Scientist: The target is a monooxygenase, or one domain of it: MSATAANVYIALQNNDDTRPIIDAITEANPHAVVSQFPAMVKIDAPGHLTIVRELVAGKLGRDWDLQEIHLNLISLCGNIDEDEDAFTLRWNA

The starting nanobody is: QVQLVETGGGLVQPGGSLRLSCTASGFTFSDAYMHWVRQAPGKGLEWLSGIHPDGSLTFYADSVKGRFTISRDNAKNTLYLQMNSLQPDDTAVYFCAKWADGENPEAEDYWGQGTQVTVSS

The predicted pose of the binder on its target:
Amino acid sequence: MSATAANVYIALQNNDDTRPIIDAITEANPHAVVSQFPAMVKIDAPGHLTIVRELVAGKLGRDWDLQEIHLNLISLCGNIDEDEDAFTLRWNA
Amino acid sequence: QVQLVETGGGLVQPGGSLRLSCTASGFTFSDAYMHWVRQAPGKGLEWLSGIHPDGSLTFYADSVKGRFTISRDNAKNTLYLQMNSLQPDDTAVYFCAKWADGENPEAEDYWGQGTQVTVSS
């Protein structure tokens, strides 16, 4: 019921191109729960969920711009807080 | 009260086309990510397609890419799925879905009752 207890989530297309991105998100967010569907992965976490640019780039083996997340972003829930290093979904206040 | 009502299903021959509609009420449709999901007899749910609130981006499962087109009319609170080149494997109950999304921590998932699509010769 409280805003601070609610889950955030990101849902991404599930394909060979997104597999390293999903792995990076899972690694950075050990509190998250991953639900797999044939063509989509939904990653839920209480309170916050962070995508770390350098970790994604490491998994991909190339430089990666956080803006590239939108190419595979099916839907999300949470307030977006983005800087040069990370894309975070969280609830404010 | 959130309500999603799917229509447009029916019996169609292989290679045929159908257009499904989903009329939404009880929430701000234009703020919502919307999805189409299907369930074939004896199988689990299969996510097919999604669309951003303003319609700017659409996504498809590989199994339907190129044959199905998702769209929305936010003025009519209606989600659409144009289905072309239908095959017997497309036989299923089709649901539109609104998942908890956006900036509302109390949002919940909602599904319609579904509409039956049957593809057979």

How does it sit?

Colleague: Numbering sequentially along each chain, binder Tyr33, His52 and Phe59 line target residues 71–75, while framework Trp47 covers target Ala39, Met40 and Ile74. CDR3 reaches target Tyr9, Met40 and Trp91. All structures and outcomes here are computed, with no experiment behind them.

Scientist: What about Tyr33Phe in CDR1, with His52Trp and Leu57Arg in CDR2? Tyr33 rests on target Ile74 and Ser75, His52 hydrogen-bonds to target Leu73's backbone, and Leu57 grazes target His70.

Colleague: Predicted affinity increases, making this the working design. Phe33 keeps its predecessor's contacts. Trp52 retains the bond and packs against target His70 and Leu73, while Arg57 meets target His70 and Leu71. The larger side chains probably bury more surface, though no swap is isolated.

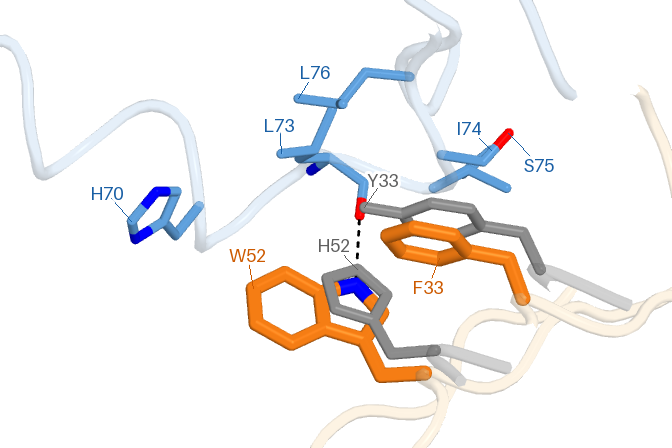
Tyr33Phe and His52Trp near target His70, Leu73 and Ser75, with old side chains gray, new ones orange and target residues blue. The close-ups each come from a single predicted structure, whose polar contacts are dashed; the discussion ignores those that don't recur across predictions.

Scientist: And Arg57Ser, with Glu103Tyr and Pro105Phe in CDR3? Arg57 lies against target His70 and Leu71, Glu103 against target Asn79, and Pro105 against target Trp91.

Colleague: This mutant is predicted to be harmful. Ser57 has no lasting contact, and the new rings only skim the target. Lost packing likely outweighs binder Trp99's added contacts with target Tyr9 and Lys42.

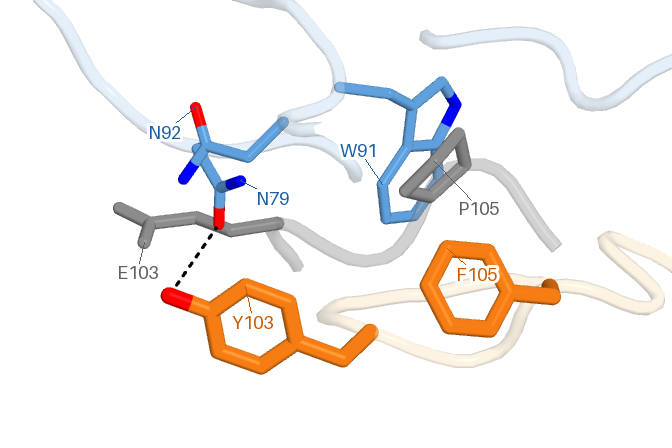
Glu103Tyr and Pro105Phe overlaid near target Asn79, Trp91 and Asn92.

Scientist: What of Trp99Phe, Gly102Ser and Glu106Tyr in CDR3? Trp99 touches target Met40, Gly102 makes backbone hydrogen bonds with target Leu76 and Gly78, and Glu106 lacks a stable partner.

Colleague: Together they are predicted to be helpful, and join the working design. Phe99 nestles against target Tyr9, Met40 and Lys42, Ser102 trades the bonds for target Trp91, and Tyr106 covers target Ala5 and Ala6. Framework Leu45 and Trp47 gain target Phe37, Trp47 through a backbone bond too, although some packing on target His70 and Ile74 goes. The smaller ring at 99 may let the binder settle closer.

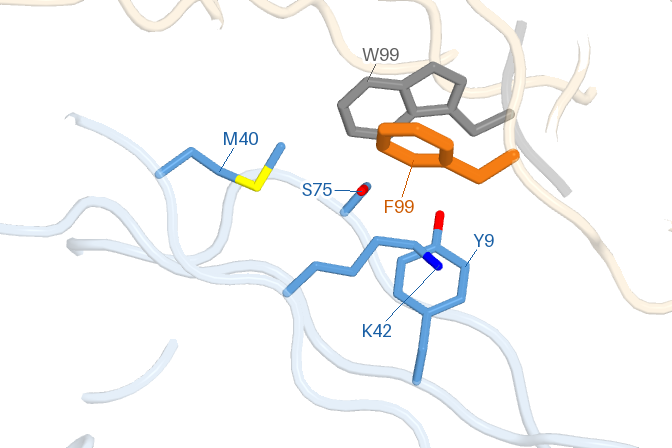
Trp99Phe among target Tyr9, Met40 and Lys42.

Scientist: How about Phe59Leu, Asp101Leu and Ser102Arg? Phe59 covers target Asn72, Leu73 and Ile74, Asp101 brushes target Cys77, and Ser102 meets target Trp91.

Colleague: Predicted affinity decreases sharply, and no reliable binding arrangement emerges. Leucine may cover that stretch less well than a flat ring, but there are no contacts to confirm it.

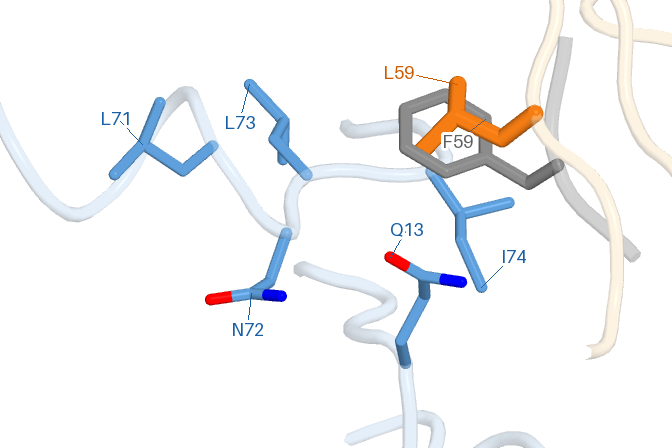
Phe59Leu beside target Asn72, Leu73 and Ile74.

Scientist: And Trp52Ile with Phe59His? Both old rings lean on target Leu73, and Trp52 hydrogen-bonds to the target backbone at Leu73 and Ile74.

Colleague: The pair is predicted to be very harmful, leaving the binder's placement uncertain. Isoleucine's side chain cannot donate a hydrogen bond, and histidine is more polar than phenylalanine, so either could matter.

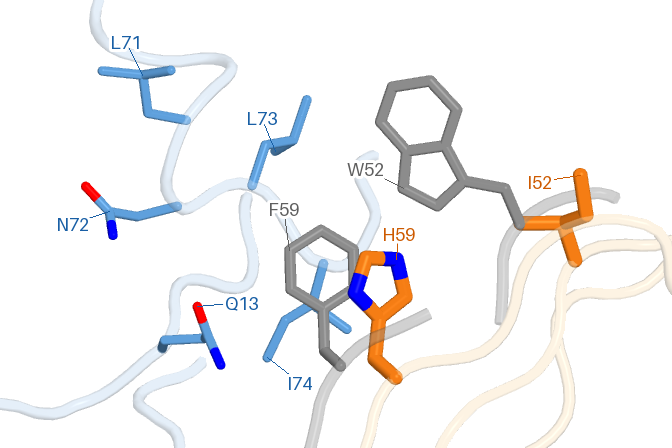
Trp52Ile and Phe59His near target Gln13, Leu73 and Ile74.

Scientist: What about Phe99Asp and Asp101Tyr? Phe99 sits against target Tyr9, Met40 and Lys42, while Asp101 grazes target Cys77.

Colleague: There is a large decrease in predicted affinity, with no dependable pose. Burying a carboxylate against the target's methionine and tyrosine would probably be costly.

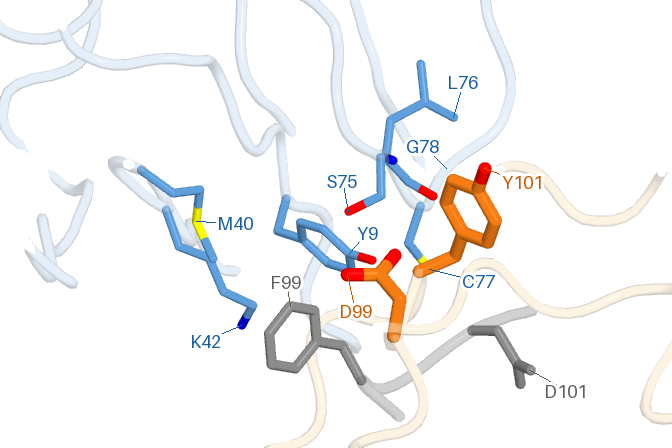
Phe99Asp and Asp101Tyr overlaid near target Tyr9, Met40 and Cys77.

Scientist: Suppose those positions take Phe99Tyr and Asp101Arg, alongside Asp109Trp? Asp109, also in CDR3, forms a salt bridge with target Lys42.

Colleague: That is predicted to be strongly harmful, and the binder cannot be placed reliably. Tryptophan cannot form the salt bridge, and the added hydroxyl at 99 may fit poorly.

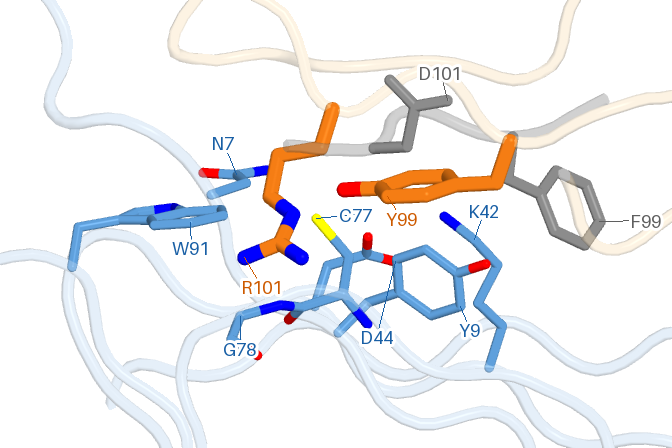
Phe99Tyr and Asp101Arg overlaid near target Tyr9, Lys42 and Cys77.

Scientist: And Phe99Val with Pro105Asp? Phe99 occupies the patch around target Met40, and Pro105 rests on target Ala6 and Trp91.

Colleague: Predicted affinity decreases steeply, without a trustworthy pose. Valine may be too short for its patch, while aspartate brings charge to a nonpolar surface.

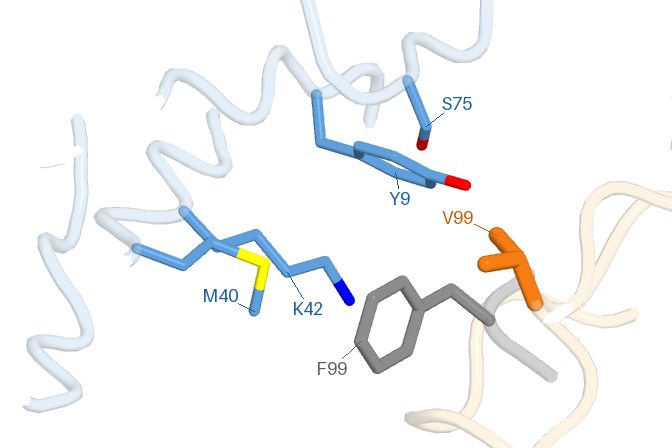
Phe99Val facing target Tyr9, Met40 and Lys42.

Scientist: What if Phe99Val comes with Asp101Gly and Asp109Glu? That involves the same patch, the light touch on target Cys77 and the bridge to target Lys42.

Colleague: This mutant is also predicted to be very harmful, with its geometry unresolved. Glutamate keeps the charge, so the missing ring is a plausible cause, though altered reach or a looser loop could contribute.

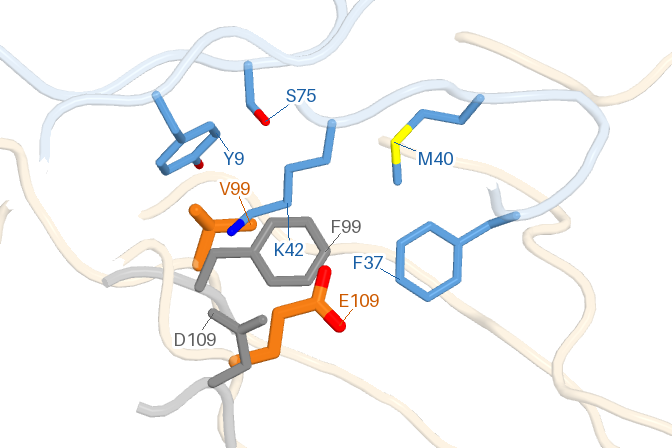
Phe99Val and Asp109Glu overlaid near target Tyr9, Met40 and Lys42.

Scientist: How do Phe59Leu, Tyr106Pro and Asp109Ser fare? Phe59 lines target residues 72–74, Tyr106 covers target Ala5 and Ala6, and Asp109 pairs with target Lys42.

Colleague: Predicted affinity decreases greatly, and no convincing complex forms. Removing both rings and a charge probably weakens several anchors at once.

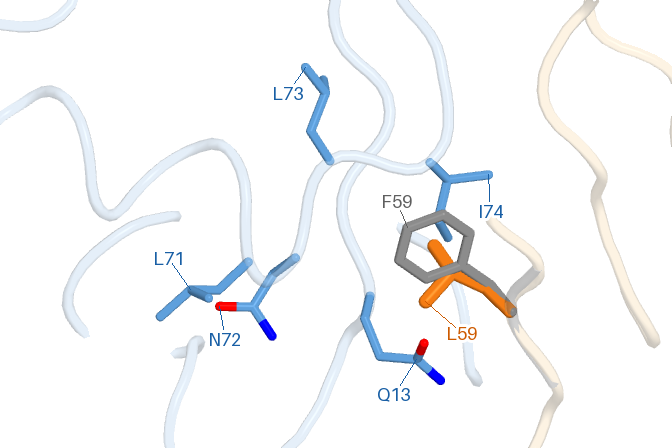
Phe59Leu overlaid near target Asn72, Leu73 and Ile74.

Scientist: And Phe59Ile, Asp101Leu and Pro105Val? Phe59 lines that same stretch, Asp101 skims target Cys77, and Pro105 contacts target Ala6 and Trp91.

Colleague: They are predicted to be severely harmful. The binder shifts, putting Ile59 on target Gln13 and Ile74, Leu101 on target Asn7, Cys77 and Trp91, and Val105 on target Pro46. Hydrogen bonds to the target backbone at Phe37 and Leu73 disappear, and the new packing apparently cannot compensate.

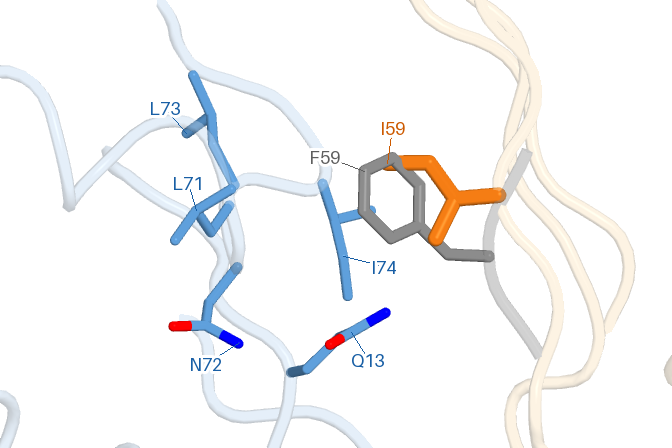
Phe59Ile near target Gln13, Leu73 and Ile74.

Scientist: What about Arg57Tyr and Asp101Tyr? Arg57 hydrogen-bonds to target His70's backbone, and Asp101 just reaches target Cys77.

Colleague: A large decrease in predicted affinity follows. Tyr101 gains target Asn7, Cys77 and Trp91, but Tyr57 finds no stable partner and binder Trp47 loses target Phe37. Bulk at 101 may pull the framework out of position.

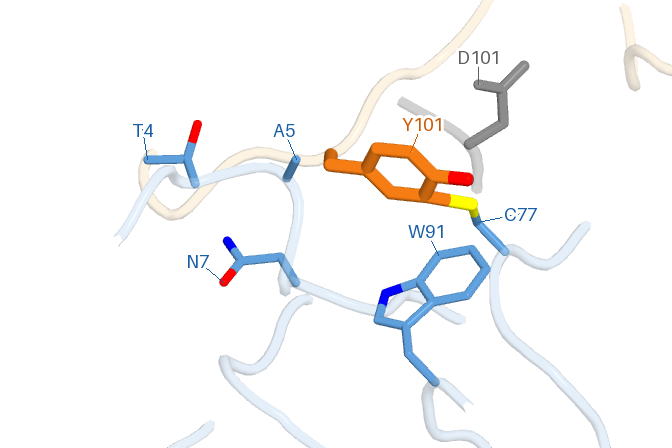
Asp101Tyr overlaid near target Asn7, Cys77 and Trp91.

Scientist: And Ala100Gly with Glu103Asp? Ala100 brushes target Tyr9 and Cys77, while Glu103 now makes no persistent contact.

Colleague: Predicted affinity increases, and both swaps enter the working design. Gly100 only grazes target Tyr9, and Asp103 target Trp91. However, binder Phe99 gains a backbone hydrogen bond to target Tyr9, while Ser102 eases off target Trp91. The smaller residues may help indirectly by letting the loop adjust.

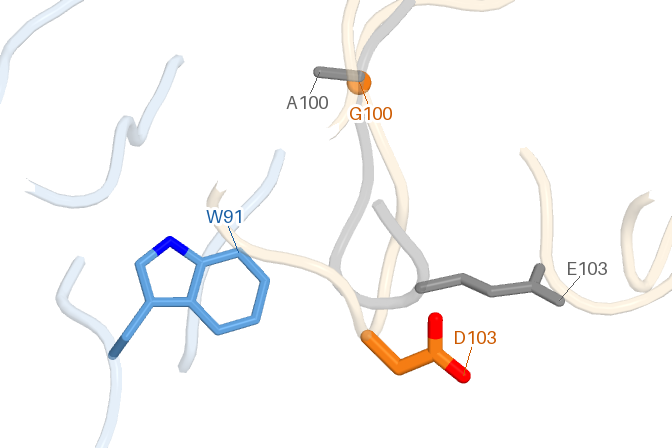
Ala100Gly and Glu103Asp near target Trp91.

Scientist: What of Phe33Tyr, Asn104Gly and Tyr106Glu? Phe33 now rests on target Ser75 and Leu76, CDR3's Asn104 skims target Trp91, and Tyr106 covers target Ala6.

Colleague: The combination is predicted to be very harmful. Tyr33 meets target Ile74 and Ser75, but Gly104 and Glu106 hold nothing steadily, and backbone bonds to target Phe37 and Asn7 vanish. Glutamate likely suits the alanine surface poorly.

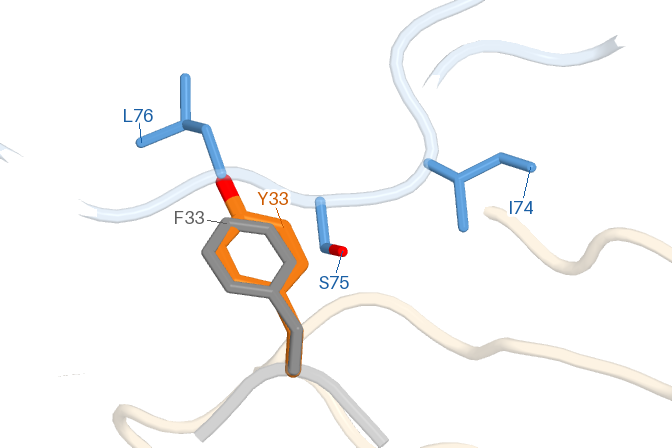
Phe33Tyr beside target Ile74, Ser75 and Leu76.

Scientist: And Asn104Gly with Pro105Ser? Asn104 grazes target Trp91, while Pro105 sits on target Ala6 and Trp91 and shares a backbone bond with target Asn7.

Colleague: Predicted affinity decreases sharply. Gly104 still brushes target Trp91, but Ser105 disengages and the framework loosens at target Phe37. Proline probably supplies both nonpolar packing and loop rigidity.

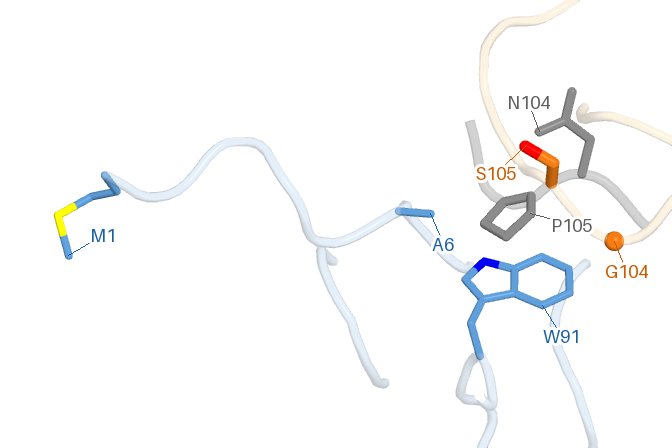
Asn104Gly and Pro105Ser near target Ala6 and Trp91.

Scientist: How about Phe33Tyr, Ser102Pro and Tyr106Glu? Phe33 contacts target Ser75 and Leu76, Ser102 lightly touches target Trp91, and Tyr106 meets target Ala6.

Colleague: This mutant is predicted to be strongly harmful. Tyr33 keeps target Ser75, Pro102 skims target Cys77 and Trp91, and Glu106 comes free. Contacts with target Phe37 and Met40 dwindle, perhaps because CDR3 sits differently.

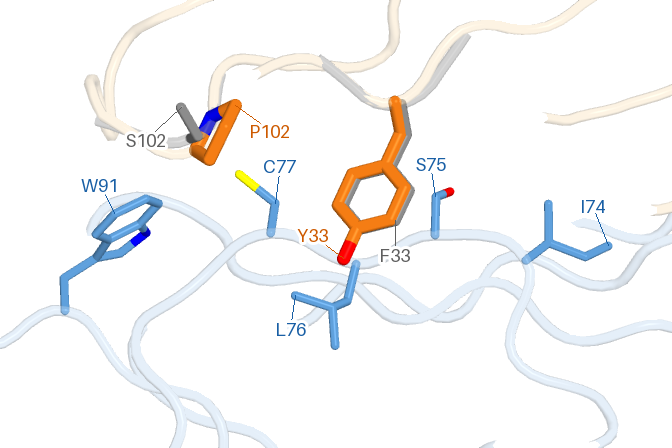
Phe33Tyr and Ser102Pro near target Ser75, Cys77 and Trp91.

Scientist: What if Tyr106Glu comes with Arg57Asn? Tyr106 covers target Ala6, and Arg57 bonds to target His70's backbone.

Colleague: Again, predicted affinity decreases greatly. Asn57 hardly reaches target His70, Glu106 has no stable partner, and backbone bonds to target Phe37 and Asn7 break. Tyr106Glu is a recurring suspect, though it never appears alone.

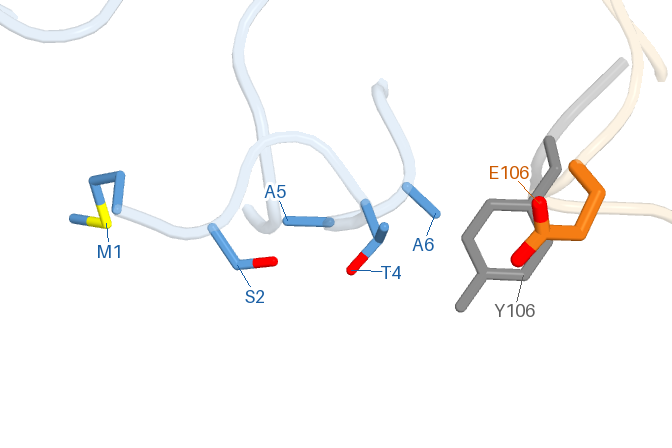
Tyr106Glu near target Thr4, Ala5 and Ala6.

Scientist: And Arg57Phe, Phe99Trp and Asp101Leu? Arg57 bonds to target His70, Phe99 engages target Tyr9, Met40 and Lys42, and Asp101 brushes target Cys77 and Trp91.

Colleague: These are predicted to be very harmful. Trp99 and Leu101 preserve the old contacts, but Phe57 merely grazes target His70, and the framework releases target Phe37. The local contacts don't explain that release.

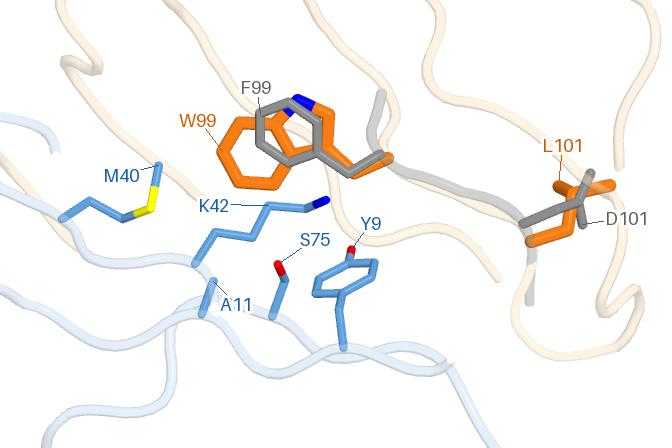
Phe99Trp and Asp101Leu near target Tyr9, Met40 and Lys42.

Scientist: Which design is best overall?

Colleague: The working design, carrying Tyr33Phe, His52Trp, Leu57Arg, Trp99Phe, Ala100Gly, Gly102Ser, Glu103Asp and Glu106Tyr. Its predicted affinity is far above the start's, with a confidently modelled interface: QVQLVETGGGLVQPGGSLRLSCTASGFTFSDAFMHWVRQAPGKGLEWLSGIWPDGSRTFYADSVKGRFTISRDNAKNTLYLQMNSLQPDDTAVYFCAKFGDSDNPYAEDYWGQGTQVTVSS

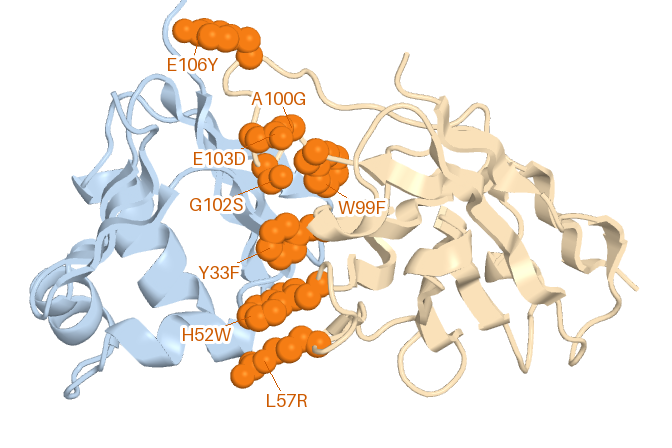
The whole final complex, with the target pale blue, the binder pale orange and side chains that differ from the start as orange spheres.

Scientist: So what does this target want from a binder?

Colleague: The predictions favor aromatic Phe33, Trp52 and Phe59 along target residues 72–76, with hydrogen bonds from Trp52 and Arg57 to the target backbone and from His35 to target Ser75. Hydrophobic framework residues Leu45 and Trp47 hold target Phe37, a grip that many poorer mutants weaken.

In CDR3, they favor Phe99 against target Tyr9, Met40 and Lys42, rigid Pro105 and aromatic Tyr106 over target Ala6, and acidic Asp109 opposite target Lys42, with small residues at 100 and 103. They disfavor small or charged replacements at 99, bulk at 101, glutamate at 106, and replacing Arg57, Phe59 or Pro105. Because the swaps come in groups, each individual preference remains an inference.